# Mutational analysis of a minibinder against the Calditrichota arginine repressor

Target, the arginine repressor from Calditrichota (possibly a single domain): MSKKRERQYTIKKIVQEEQIANQAQLLERLQQSGFKVTQATLSRDLQEMGIVRVRTSSGFRYMISEEEGTHSFTRIVSMEILSIDANESVVLVKTLTGRAKGVAIFIDRLEHPHILGTVAGESAVIVVPDSVKNIAQIKQDLESIVAT

Starting minibinder, 94 residues: SDVDVVEDGDRRRLFVNLEFDDRRYLVHGLFTPDGPAPNAAFIARIADRIGLSDDEFDRFVAENRDALEEANAIVDASDEHVEFQVVPLPLRRR

The site is largely helical. In the starting complex, the binder's sheet covers target Ile76, Ile105, Phe106 and Arg109, with salt bridges to Glu80, Arg109 and Glu111. The binder's helices and loops meet a more polar region around target Gln23, Gln39, Ser43 and Gln47, and reach the strand carrying Arg53 and Arg55.

All structures and binding outcomes described here are computed, not measured. Each mutant is built on, and compared with, the best design so far, termed the incumbent.

## 1. Asp8→Leu + Asp79→Glu

The predicted effect of Asp8→Leu + Asp79→Glu on binding is neutral. In binder strand 1, Leu8 trades a hydrogen bond to the target Gly102 backbone for packing against Lys101 and Ile105. Binder loop residue 79 loses its backbone hydrogen bond to target Arg55 and most of its contact with Phe60. Gains and losses may cancel, and the starting design remains the incumbent.

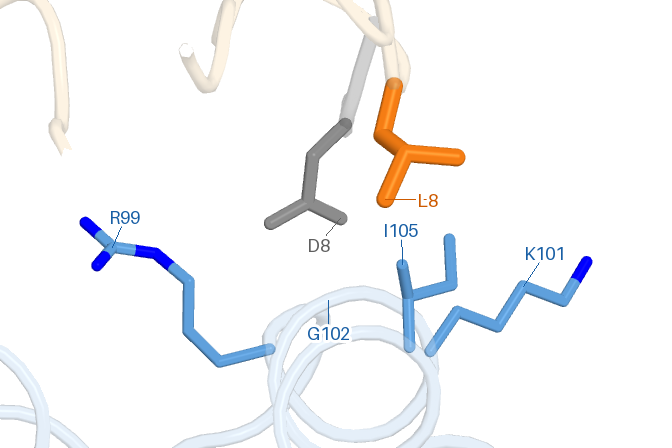
Asp8→Leu near target Lys101, Gly102 and Ile105, with the old side chain in gray, the new one in orange and target residues in blue. Only one of the repeated predictions is pictured each time, with dashes for its possible hydrogen bonds; the text counts only contacts that most of the models share.

## 2. Phe15→Tyr + Ala41→Asn

As modelled, Phe15→Tyr + Ala41→Asn is a loss for binding. Tyr15 in strand 2 keeps the contacts with target Ile105, Phe106 and Arg109, but brings a hydroxyl to a mostly nonpolar patch. Loop residue Asn41 retains its backbone bond to target Ser43 while losing Leu46. Either mutation could be responsible, and neither is kept.

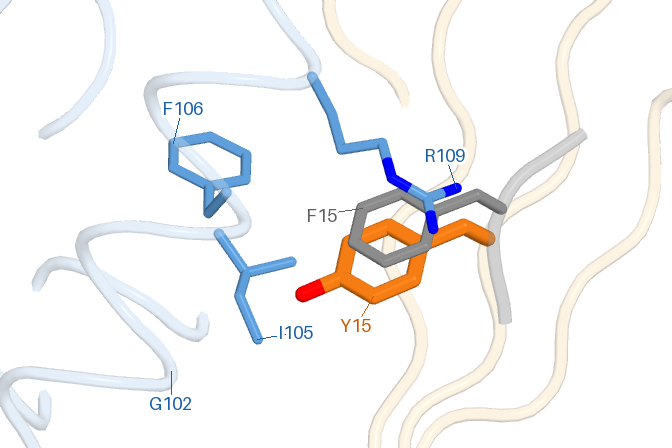
Phe15→Tyr beside target Ile105, Phe106 and Arg109.

## 3. Leu30→Glu + Gln85→Leu

With Leu30→Glu + Gln85→Leu in place, the target is predicted to be engaged less well than by the incumbent. Beforehand, Leu30 in strand 3 rests on target Ile76, which Gln85 in strand 4 only grazes. The mutant cannot be placed reliably on the target, so no new contacts are available to explain the result. A charge beside Ile76 is one plausible cost, and the pair is dropped.

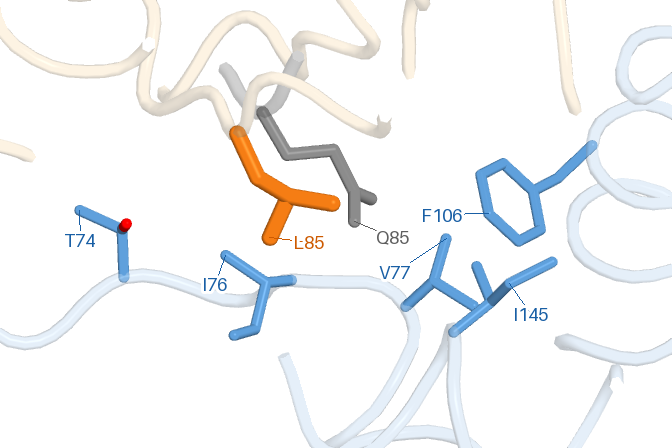
Gln85→Leu with target Thr74, Ile76, Val77, Phe106 and Ile145.

## 4. Val6→Tyr

The modelled complex bearing Val6→Tyr is likely about as tight as the incumbent's. The larger strand 1 side chain turns a glancing contact with target Ile105 into packing. Elsewhere, backbone hydrogen bonds from binder Ala40 to target Gln23 and from binder Ser78 to target Arg53 disappear, perhaps offsetting this. Val6 stays.

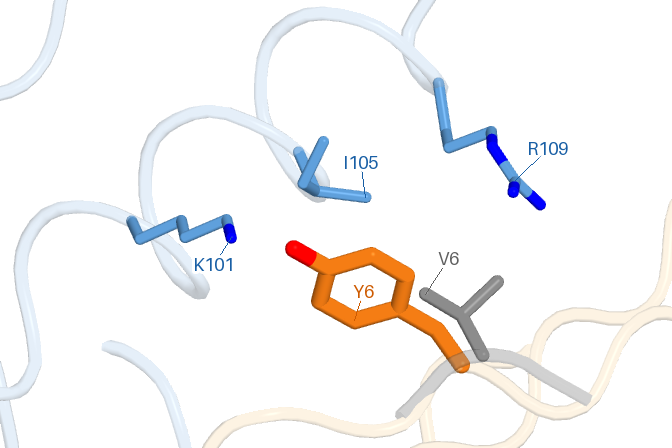
Val6→Tyr near target Lys101, Ile105 and Arg109.

## 5. Arg45→Trp

The computed effect of Arg45→Trp on binding, judged against the incumbent, is an improvement. Arg45 in helix 1 only brushes target Gln47 and His71, whereas the tryptophan lies against Gln47. Binder Ala40 also gains contact with target Val52. A broad, rigid indole probably offers a better packing surface here than a flexible, charged chain. This mutant becomes the incumbent.

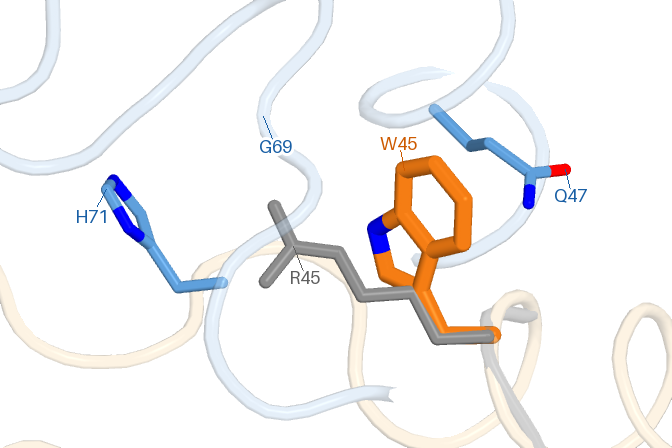
Arg45→Trp with target Gln47, Gly69 and His71.

## 6. Leu30→Phe

By prediction, Leu30→Phe is a loss for binding. The ring keeps strand 3 in contact with target Ile76 and extends to Glu80, so lost packing does not explain the result. It may crowd the site or sit poorly beside a carboxylate. Leu30 is retained.

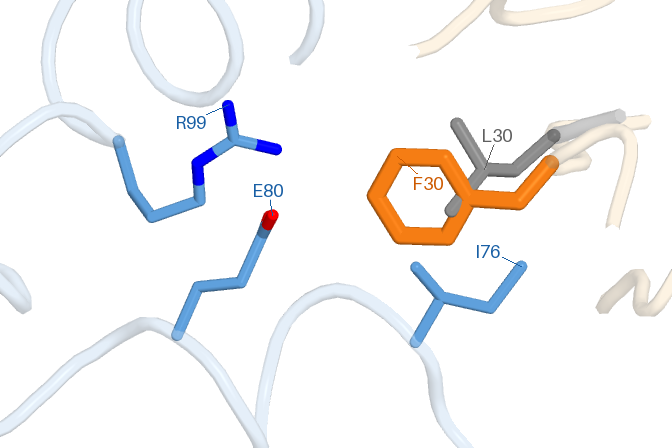
Leu30→Phe beside target Ile76, Glu80 and Arg99.

## 7. Asn17→His + Pro38→Gly

With Asn17→His + Pro38→Gly in place, the target is expected to be engaged better than by the incumbent. Asn17 in strand 2 has no persistent partner, whereas His17 hydrogen-bonds to the target Arg109 backbone and lies against Arg109 and Glu111. In the binder loop, Pro38 packing on target Arg53 and Phe60 gives way to a main-chain hydrogen bond between Gly38 and Arg53.

Glycine has flexibility and an amide hydrogen that proline lacks, which may permit this pairing with the target strand. The contributions of the two mutations cannot be separated, and both are carried forward.

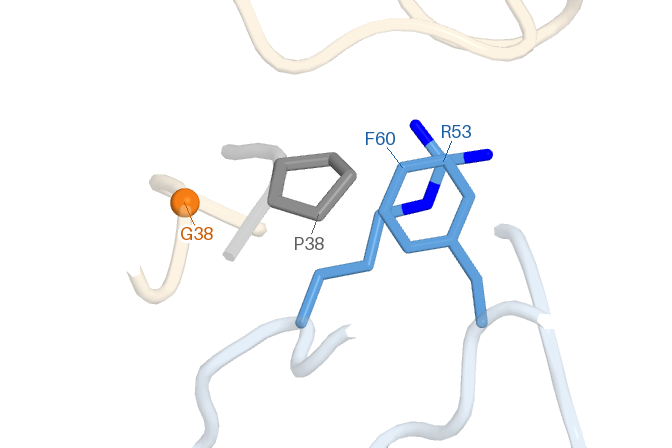
Pro38→Gly beside target Arg53 and Phe60.

## 8. Phe42→His + Glu69→Asp

The complex bearing Phe42→His + Glu69→Asp is predicted to be looser than the incumbent's. Before and after, position 42 in helix 1 only skims target Gln23 and Ser43, as position 69 in helix 2 does target Gln39. The losses appear in strand 4, where binder Glu83 leaves target Thr74 and binder Gln85 loses its bond to the target Val77 backbone. The effect may be indirect, and the pair is not kept.

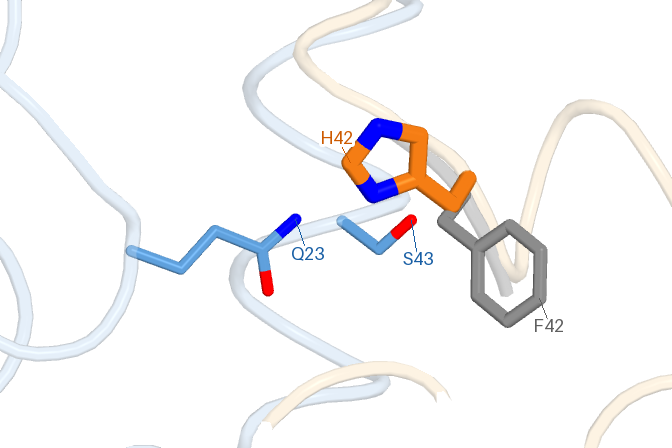
Phe42→His near target Gln23 and Ser43.

## 9. Phe42→Val

The effect of Phe42→Val on computed binding is a reduction. Neither side chain makes much contact with the target, and the mixed changes elsewhere give no clear explanation. Since both mutants lacking Phe42 fare worse, its large nonpolar ring may support the binder's own structure. Phe42 stays.

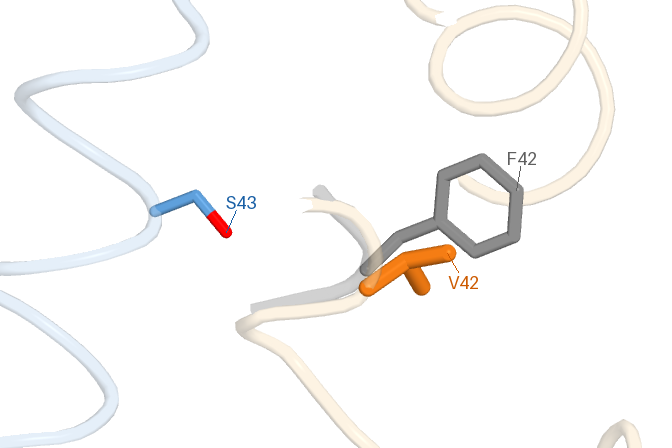
Phe42→Val near target Ser43.

## 10. Gln85→Asp

As modelled, Gln85→Asp is a large gain for binding. Gln85 contacts target Ile76 and bonds to the Val77 backbone. Asp85 instead lies along the target loop at Phe73, Thr74 and Arg75, forming a salt bridge with Arg75. Binder Trp45 also gains packing against target Gln47 and Gly69.

The short acidic side chain probably helps hold this loop against strand 4, outweighing a new like-charge approach between binder Arg49 and target Arg75. This mutant becomes the incumbent.

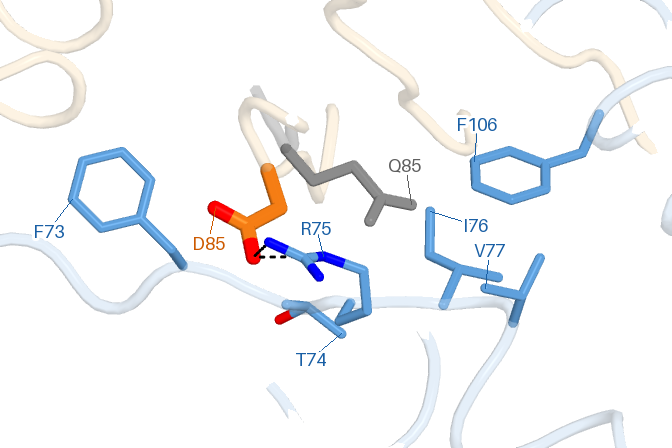
Gln85→Asp with target Phe73 through Val77 and Phe106.

## 11. Leu68→Val + Glu83→Gln

With Leu68→Val + Glu83→Gln in place, predicted engagement of the target is far worse. Position 68 in helix 2 loses a faint contact with target Gln39, while position 83 in strand 4 remains marginal. Binder Ala41 loses its backbone bond to target Ser43, and binder Ile43 its packing on target Gln39. The β-branched valine may disturb the helix, although removing the charge at 83 could also matter. Both mutations are discarded.

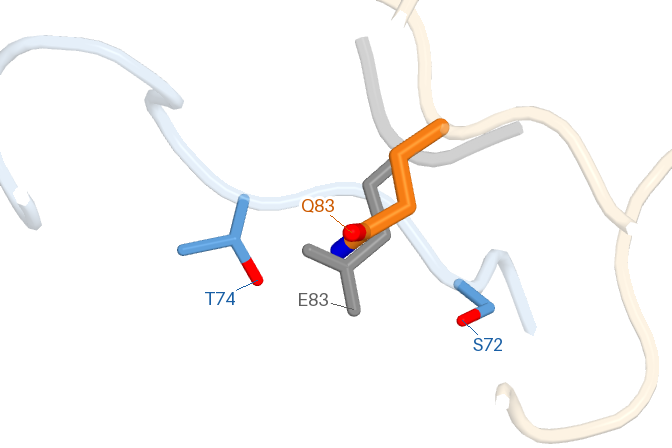
Glu83→Gln near target Ser72 and Thr74.

## 12. Pro90→Arg

The modelled complex bearing Pro90→Arg is likely much looser than the incumbent's. Either residue in this binder loop touches target Pro113, so the local contact offers no explanation. However, binder Trp45 loses its packing against target Gln47, Gly69 and Phe73. Proline's rigidity may help maintain the overall fit, and Pro90 is retained.

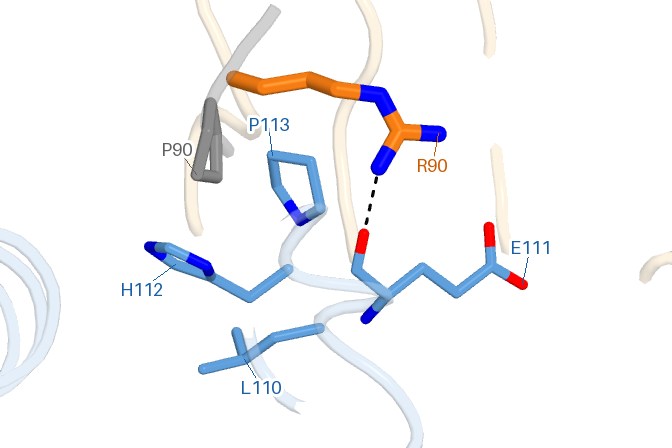
Pro90→Arg beside target Leu110 through Pro113.

## 13. His28→Phe

The predicted effect of His28→Phe on binding is a large reduction. This strand 3 position keeps target Phe106 but exchanges Ile76 for Val77, and binder Trp45 loses target Gln47, Gly69 and His71. The larger, nonpolar ring may shift the target segment around Ile76 and the loop preceding it. His28 stays.

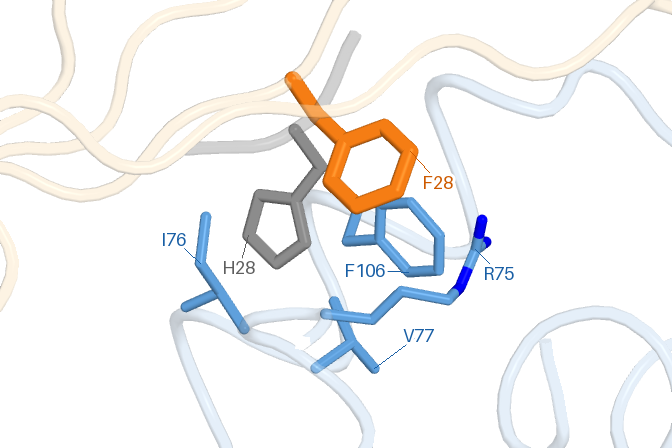
His28→Phe with target Arg75, Ile76, Val77 and Phe106.

## 14. Arg49→Gln + Val75→Ala

By prediction, Arg49→Gln + Val75→Ala is a major loss for binding. Gln49 in helix 1 removes the like-charge approach to target Arg75, but also gives up packing on target Phe73. Binder position 75, in helix 2, only grazes target Arg53 in either form, while binder Trp45 again sheds contacts. The packing of Arg49 may be worth more than its repulsion costs, though the alanine could share the blame. Neither mutation is kept.

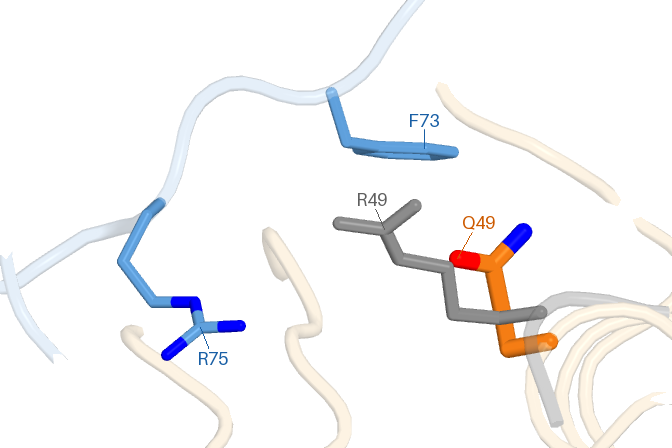
Arg49→Gln beside target Phe73 and Arg75.

## 15. Ile43→Thr + Phe84→Thr

With Ile43→Thr + Phe84→Thr in place, the target is expected to be engaged far less well. Thr43 in helix 1 replaces packing on target Gln39 with a hydrogen bond and keeps its backbone bond to target Ser43. In strand 4, Phe84 lies against target His71 and Phe73 and pairs with the Thr74 main chain, whereas Thr84 merely brushes target Ile76. This lost hold on the loop is a plausible cause, although not an isolated one. The incumbent stands.

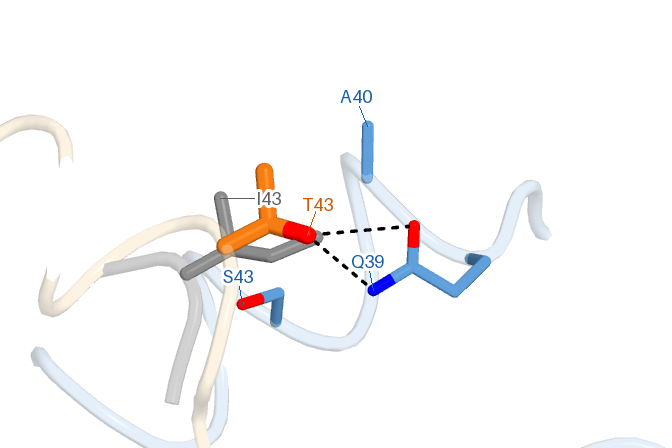
Ile43→Thr near target Gln39, Ala40 and Ser43.

## 16. Trp45→Arg

The complex bearing the reversion Trp45→Arg is predicted to be much looser than the incumbent's. The indole spans target Gln47, Gly69, Thr70, His71 and Phe73, while arginine scarcely reaches Gln47. Binder Phe84 also loses target Phe73 and its main-chain bond to Thr74. The penalty exceeds the original benefit of tryptophan, suggesting that Trp45 and strand 4 now hold the target loop cooperatively. Trp45 is retained.

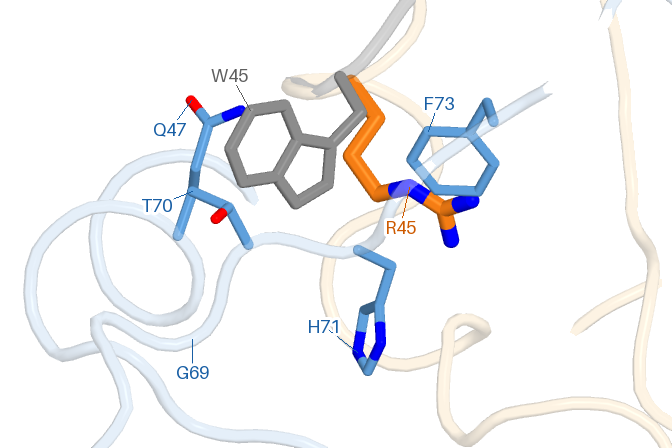
Trp45→Arg with target Gln47, Gly69, Thr70, His71 and Phe73.

## 17. Glu69→Ser + Phe84→His

The computed effect of Glu69→Ser + Phe84→His on binding is a large reduction. The short Ser69 in helix 2 gives up most contact with target Gln39. His84 only skims target Phe73 and Ile76 and lacks the main-chain bond to Thr74, and binder Trp45 loses target Gln47 and Gly69. A polar ring may be a poor substitute for Phe84, although Ser69 could contribute. Neither mutation is adopted.

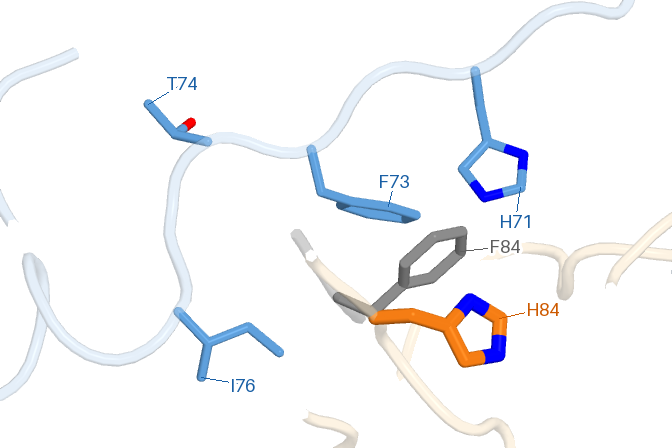
Phe84→His beside target His71, Phe73, Thr74 and Ile76.

## The final design and the target's preferences

The best design is mutant 10, which carries Asn17→His + Pro38→Gly + Arg45→Trp + Gln85→Asp. It is predicted to bind far better than the starting design, and its interface is modelled with confidence.

Final sequence: SDVDVVEDGDRRRLFVHLEFDDRRYLVHGLFTPDGPAGNAAFIAWIADRIGLSDDEFDRFVAENRDALEEANAIVDASDEHVEFDVVPLPLRRR

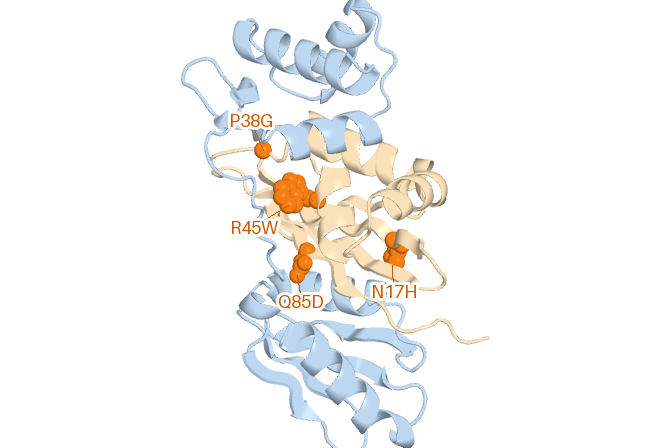
The final complex, with the target in pale blue, the binder in pale orange and side chains that differ from the start as orange spheres.

Above all, the predictions favor a binder that holds the target loop from Gly69 to Arg75. This calls for a large aromatic at binder position 45 and a short acid at 85, facing target Arg75, each supported by a single mutation. Binder Phe84 and Arg49 appear to complete the packing around target Phe73, though that evidence comes from double mutants.

On the target surface formed by Ile76, Ile105, Phe106 and Arg109, the favored binder keeps nonpolar Phe15 and Leu30, the compact His28, and a hydrogen-bonding His17. Along the target strand at Arg53, it uses main-chain pairing through Gly38, whose benefit is seen only together with His17.

The predictions disfavor phenylalanine at binder positions 28 and 30, arginine at 45 and 90, and valine at 42. More tentatively, they disfavor polar replacements at 15, 30 and 84. Extra nonpolar contact does not by itself improve predicted binding, and residues with little target contact, such as binder Phe42, are not necessarily free to change.